The starting design is an 86-residue minibinder set against a putative tail fiber assembly protein from Yersinia.

Target: MTTYIYSAKNNAFFPVDYLDDYSHWDLSDAVEVSDGVAMEFMGGAPIGKVRAAGVDGHPCWTDKPPALPLSDDELASLARQYRDAFIVATDNMMVSDYSIDDIPLTSTQRTELTVTRAAYRSWPTLAGWPLIELPVIGESDKSRWLLIEAVNNGYVVPEWPPEFR

Starting binder: MDFKKLFKKLFKFARKQSKKGIKVVVEPPDGSKIKLRVKFKKGDSEQTFVFEISSKGLKISLPNPDGKIDPKAAAAAIKSLFDFLR

Predicted starting complex, target first:
Amino acid sequence: MTTYIYSAKNNAFFPVDYLDDYSHWDLSDAVEVSDGVAMEFMGGAPIGKVRAAGVDGHPCWTDKPPALPLSDDELASLARQYRDAFIVATDNMMVSDYSIDDIPLTSTQRTELTVTRAAYRSWPTLAGWPLIELPVIGESDKSRWLLIEAVNNGYVVPEWPPEFR
Amino acid sequence: MDFKKLFKKLFKFARKQSKKGIKVVVEPPDGSKIKLRVKFKKGDSEQTFVFEISSKGLKISLPNPDGKIDPKAAAAAIKSLFDFLR
Repeated sequence: MTTYIYSAKNNAFFPVDYLDDYSHWDLSDAVEVSDGVAMEFMGGAPIGKVRAAGVDGHPCWTDKPPALPLSDDELASLARQYRDAFIVATDNMMVSDYSIDDIPLTSTQRTELTVTRAAYRSWPTLAGWPLIELPVIGESDKSRWLLIEAVNNGYVVPEWPPEFR
Repeated sequence: MDFKKLFKKLFKFARKQSKKGIKVVVEPPDGSKIKLRVKFKKGDSEQTFVFEISSKGLKISLPNPDGKIDPKAAAAAIKSLFDFLR
């Protein structure tokens, strides 16, 4: 039983049961792959490798391209800008009378706001920084209000870290 | 990661948003993650939110925006997605 097809043109796997939902994609080159092949090549790559289309139209592992051209200092500067964007977008929420729809923040919301801002401030101290993900917000019911309100105040959620091929 | 249940939910979500005029594109899975591109129109420009769903949770990004997004519409879409995936 085939769960996925692989398109060399798109270098991607498409679920067979939902192909109608991918009608905007050109899948004319797609081939059936075993579930074992799909699971291997959809998952994490071996060290130093990335997935690519083989000459036979099937997935293969190939050597990882060189690192990003940006310097370590340029990457660190960008990471700090993204951290600062969240802090700046939430600064006005720190005033004691901040309200959403005329209702003051609850003590639980205030704690979540301060804890999340602290996580962002300490983010540069984490192992692997700057090429690690920003602290997660909005993942749970508890933190969803904070993400929504930050976006309402103009926060633009960045795409970070950069994807390397 | 078992994507079978997740695909059902994601395509149901995409169809629901389409009825509201919001385009949701479910990208093919990669690296044990699924990305959704939620596209909003504002005048002549189009802004895309990227939701990344994995075993670690939901991550949101907005690749290379020019700042012309409607924050209230974006916040409503984010809330709707979290409610739907709960």

Every structure and every effect on binding described here comes from computation, not experiment.

The binder's first helix lies against target Y18, D21 and Y22, and its loop at 28–32 meets target M42 and R51. Strand 4 runs beside target V156 and E159, while helix 2 covers the stretch from target R144 to N152. Each candidate mutates the parent sequence, the best binder design so far.

## Candidate 1

Problem: What does P71->I do in helix 2?

Solution: It gives a poorer predicted binder. Binder P71 rests on target N152, whereas the mutant cannot be placed reliably. Proline's rigid ring may help shape this end of the helix.

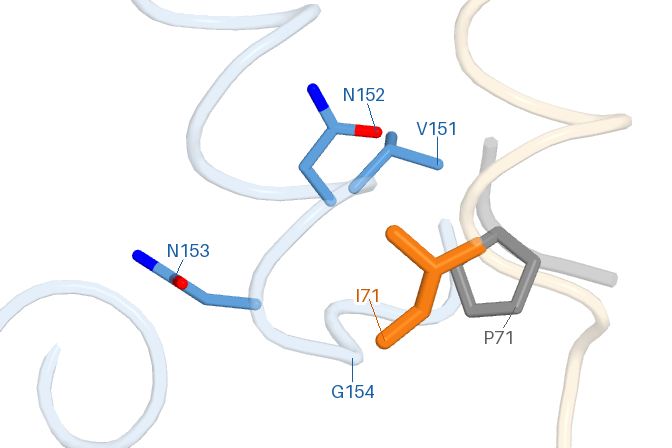
P71->I overlaid on the parent's pose, with the old side chain gray, the new one orange and target V151 to G154 blue. Here and below, any dashes link polar atoms that lie close in one sampled model; the text follows the consensus of the predictions, so the two can differ.

## Candidate 2

Problem: How does F11->V fare in helix 1?

Solution: It comes out behind in the prediction. The phenylalanine touches target Y18, D21 and Y22, and valine probably covers less of that patch, though its pose is uncertain.

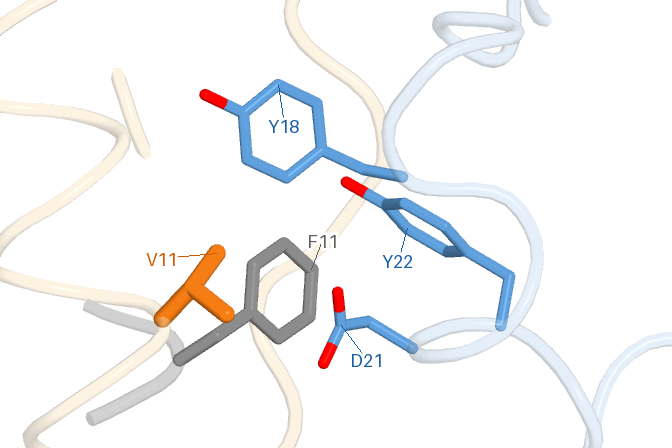
F11->V beside target Y18, D21 and Y22.

## Candidate 3

Problem: What follows from the loop mutation D30->I?

Solution: The result is a far poorer predicted binder, with no dependable pose. Binder D30 forms a salt bridge with target R51, which uncharged isoleucine cannot do.

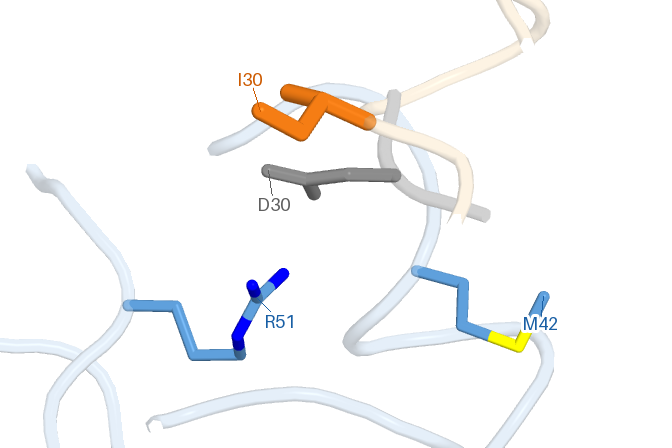
D30->I overlaid on the parent's pose near target M42 and R51.

## Candidate 4

Problem: What if F3->V in helix 1 joins G31->E and S32->E in the loop and K35->A in strand 2?

Solution: The candidate falls far behind in the prediction. In the parent sequence, F3 touches target M42, while G31 and S32 hydrogen-bond to its backbone. Disturbing all three may explain why no clear pose emerges.

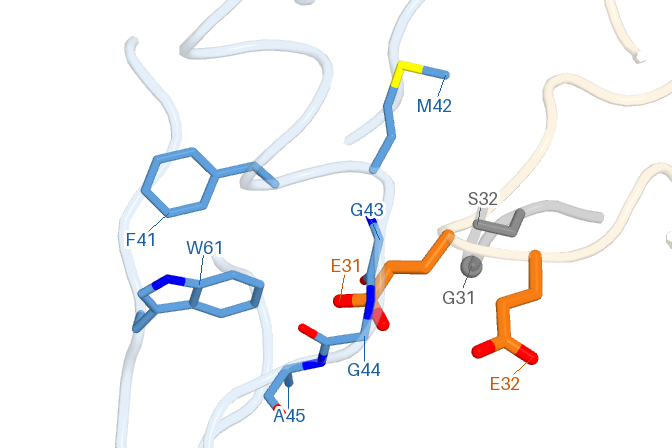
S32->E and G31->E overlaid on the parent's pose near target F41, M42 and G43.

## Candidate 5

Problem: And G31->D alone, in that loop?

Solution: It is a better predicted binder and becomes the parent sequence. Aspartate keeps the backbone hydrogen bond to target M42, while binder F3 loses contact with that residue. These contacts do not explain the gain.

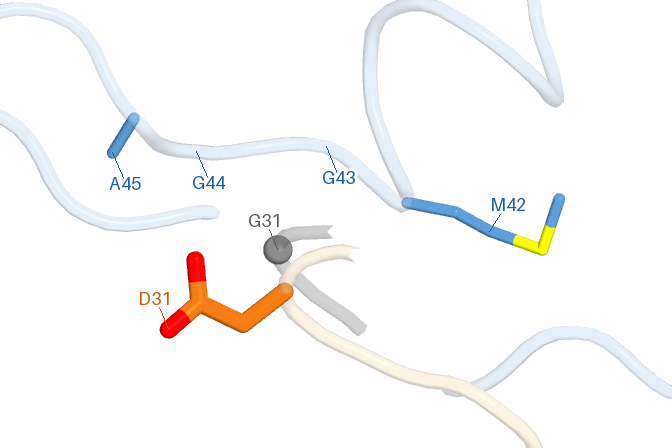
G31->D beside target M42 to A45.

## Candidate 6

Problem: How does F11->V fare alongside V25->N in strand 1 and I78->L and F82->I in helix 2?

Solution: The set comes out ahead in the prediction, and all four carry forward. Binder N25 gains contact with target H24, and L78 adds target L147 to I148 and V151. Binder I82 still meets target R144 and I148, while V11 keeps only target Y18. Broader packing elsewhere may offset a valine that is unfavorable alone, but no single mutation can take the credit.

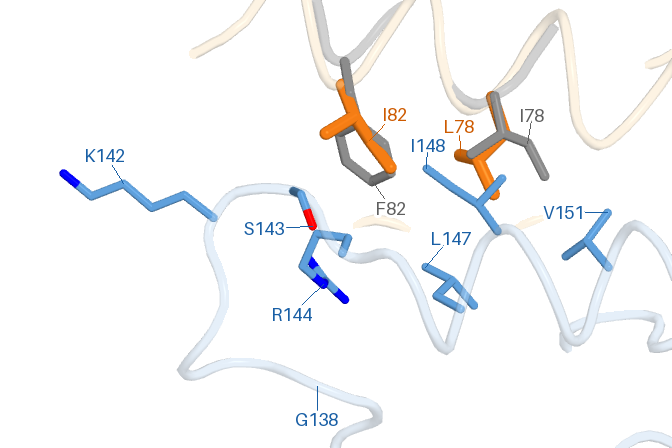
F82->I and I78->L among target R144, L147, I148 and V151.

## Candidate 7

Problem: What comes of E27->D and D30->K in the loop, E52->Q in strand 3 and K59->E in strand 4?

Solution: This is a far poorer predicted binder, and its placement is unresolved. Binder D30 pairs with target R51, and binder K59 with target E133, so reversing both charges plausibly turns attraction into repulsion.

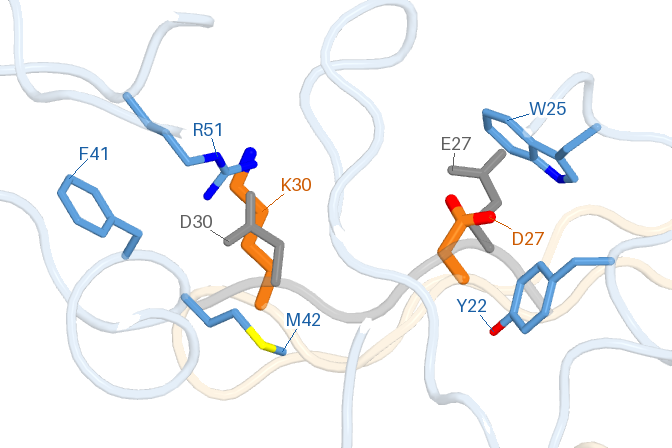
D30->K and E27->D overlaid on the parent's pose near target Y22, W25 and R51.

## Candidate 8

Problem: What about E27->F and P29->Y in the loop, K33->R in strand 2 and R86->F at the tail?

Solution: The prediction puts them far behind. Binder F27 lies against target W25 in place of a backbone hydrogen bond to target Y22. Binder Y29 gives up proline's packing on target M42, and R33 loses the salt bridge to target E163. The pose shifts, perhaps to accommodate the bulky rings.

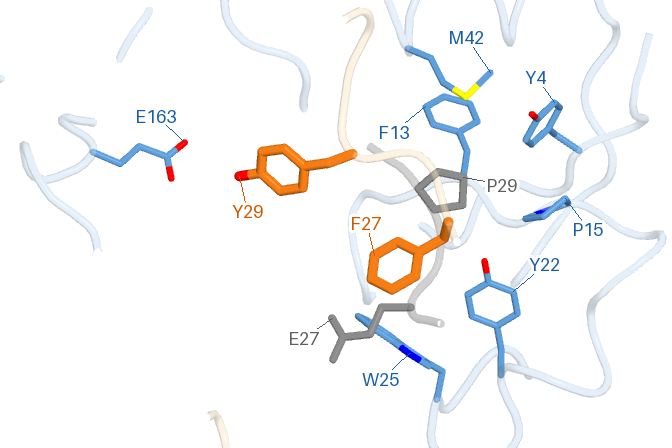
P29->Y and E27->F near target Y22, W25, M42 and E163.

## Candidate 9

Problem: How do the strand mutations E52->G and S61->Y combine with N64->I in a loop and I82->R in helix 2?

Solution: They make a far poorer predicted binder that cannot be placed with confidence. Binder I82 sits against target R144 and I148, where arginine could meet a like charge. Glycine might also loosen strand 3.

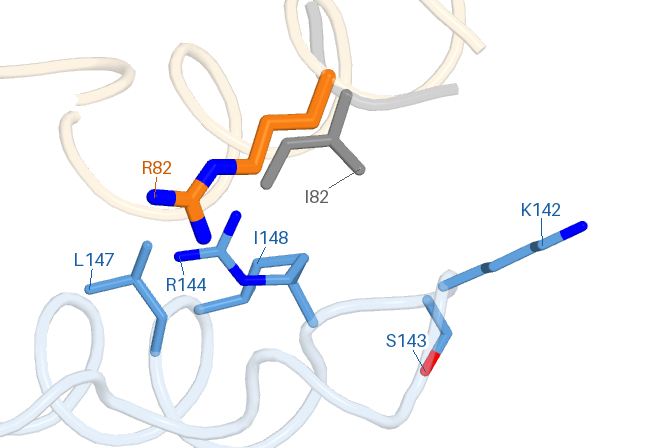
I82->R overlaid on the parent's pose near target K142, R144 and I148.

## Candidate 10

Problem: What happens with V11->F in helix 1, E27->F in the loop, and P71->T and I82->H in helix 2?

Solution: The candidate comes out behind in the prediction. Binder F11 regains target D21 and Y22, and T71 hydrogen-bonds to the backbone of target V151 and N152. However, H82 only grazes the target, the pose moves, and binder K59 loses its salt bridge. These losses may outweigh the gains.

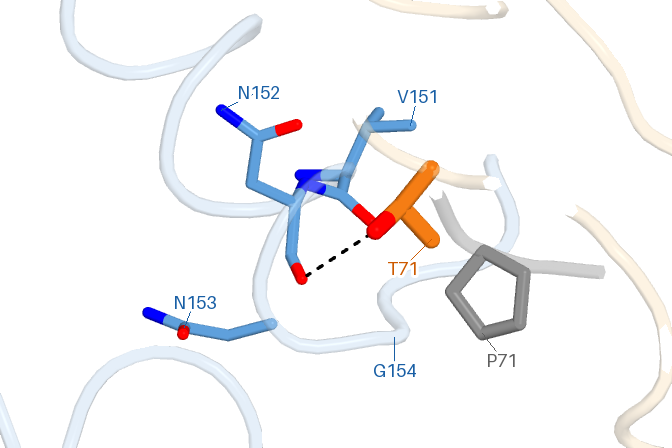
P71->T beside target V151 to G154.

## Candidate 11

Problem: Where do the helix mutations F7->L and A75->L lead, together with S32->I in the loop and E52->R in strand 3?

Solution: They land far behind in the prediction. Binder L7 retains target P15 and Y18, L75 retains target V151 and N152, and R52 gains a salt bridge to target E133. Binder P71 and R86 lose target G154 and K142 respectively, but the contacts hardly explain so large a drop.

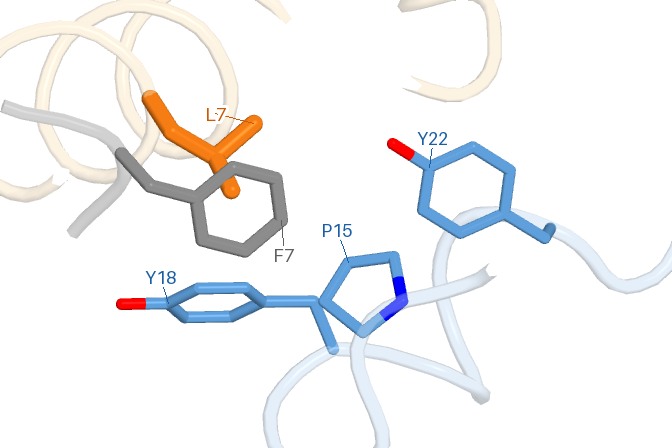
F7->L beside target P15, Y18 and Y22.

## Candidate 12

Problem: What do the strand mutations V26->I, E52->V, K59->R and P63->A do together?

Solution: They yield a better predicted binder, the new parent sequence. Binder I26 packs against target Y22, and V52 replaces a like charge near target E159 with nonpolar contact. Binder R59 keeps the salt bridge to target E133 and adds a hydrogen bond to the backbone of target L134, while A63 makes no lasting contact. Less repulsion and added bonding may both contribute.

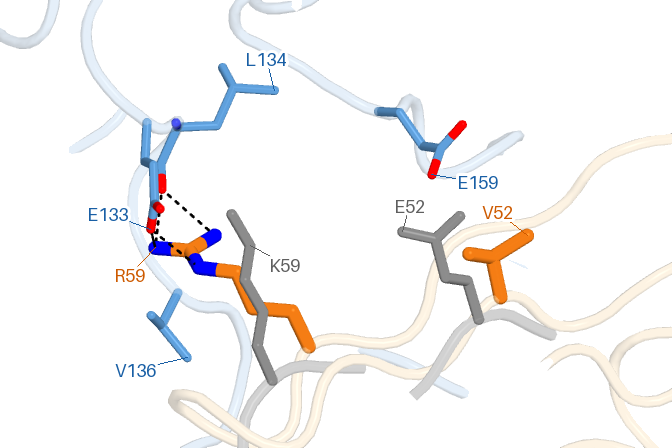
K59->R and E52->V near target E133, L134 and E159.

## Candidate 13

Problem: What is the effect of R15->Q in helix 1, E27->D in the loop, and A75->V and I82->V in helix 2?

Solution: A far poorer predicted binder results, without a trustworthy pose. Glutamine cannot keep binder R15's salt bridge to target D21. The valines, which suit helices poorly, may also disturb packing against target I148, V151 and N152.

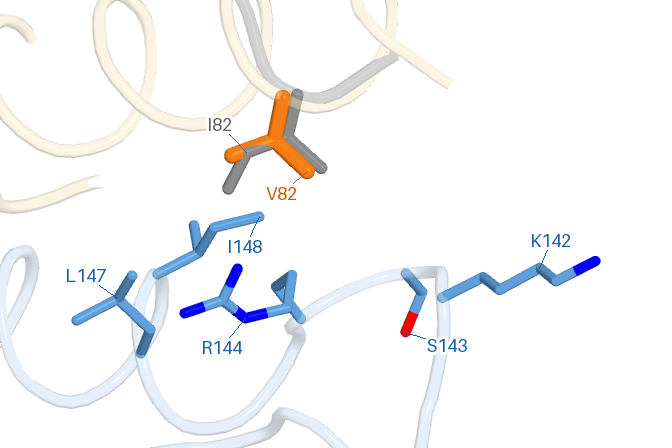
I82->V overlaid on the parent's pose near target S143, R144 and I148.

## Candidate 14

Problem: How does helix 1 take V11->L?

Solution: Leucine comes out behind in the prediction. It keeps target Y18 and reaches target D21, while binder R86 loses target S143. The cause is unclear, but wider local contact evidently guarantees nothing.

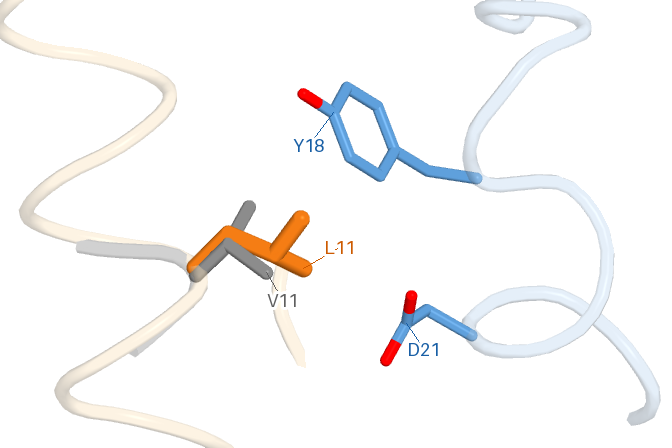
V11->L beside target Y18 and D21.

## Candidate 15

Problem: What if the reversions I26->V and D31->G accompany S61->P in strand 4 and P71->A in helix 2?

Solution: The combination is a far poorer predicted binder. Binder G31 loses the backbone hydrogen bond to target M42, and A71 loses target G154. Binder P61 still meets target V157 and E159, but proline lacks a backbone NH and may distort the strand.

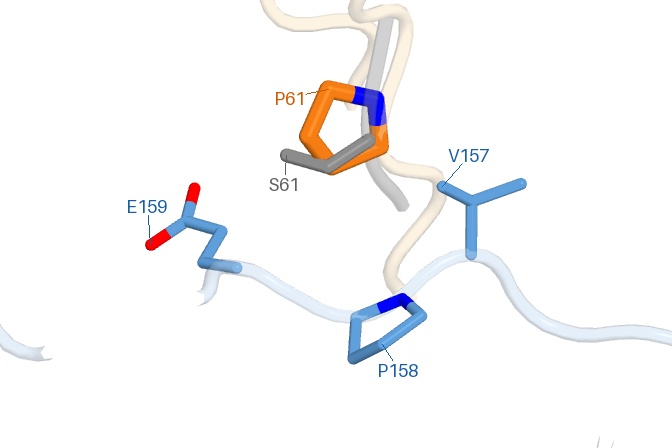
S61->P beside target V157, P158 and E159.

## What the target wants

Candidate 12 is the best overall, a far better predicted binder than the start. It carries F11->V, V25->N, V26->I, G31->D, E52->V, K59->R, P63->A, I78->L and F82->I.

Final binder: MDFKKLFKKLVKFARKQSKKGIKVNIEPPDDSKIKLRVKFKKGDSEQTFVFVISSKGLRISLANPDGKIDPKAAAAALKSLIDFLR

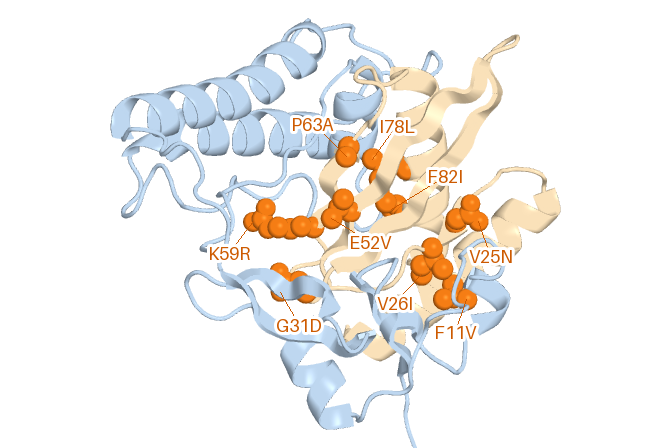
The final complex, with the target pale blue, the binder pale orange and side chains that differ from the start as orange spheres.

The predictions favor nonpolar packing by binder F7, V11, I26 and P28 across the target's aromatic patch around Y18 and Y22, with binder P29 on target M42. Along helix 2, they favor P71, small A75 and aliphatic L78 and I82 against the target surface around I148, V151 and N152.

They also favor matched charges: binder R15 with target D21, binder D30 with target R51, binder K33 with target E159 and E163, and binder R59 with target E133. Neutral V52 suits its place beside target E159, and aspartate is preferred to glycine at binder position 31.

The changes to avoid in these models are removing or reversing those paired charges, crowding the loop with aromatic rings, putting proline in the middle of strand 4 and placing positive charge at binder position 82. Most of this advice rests on grouped mutations, since only binder positions 11, 30, 31 and 71 are tested alone.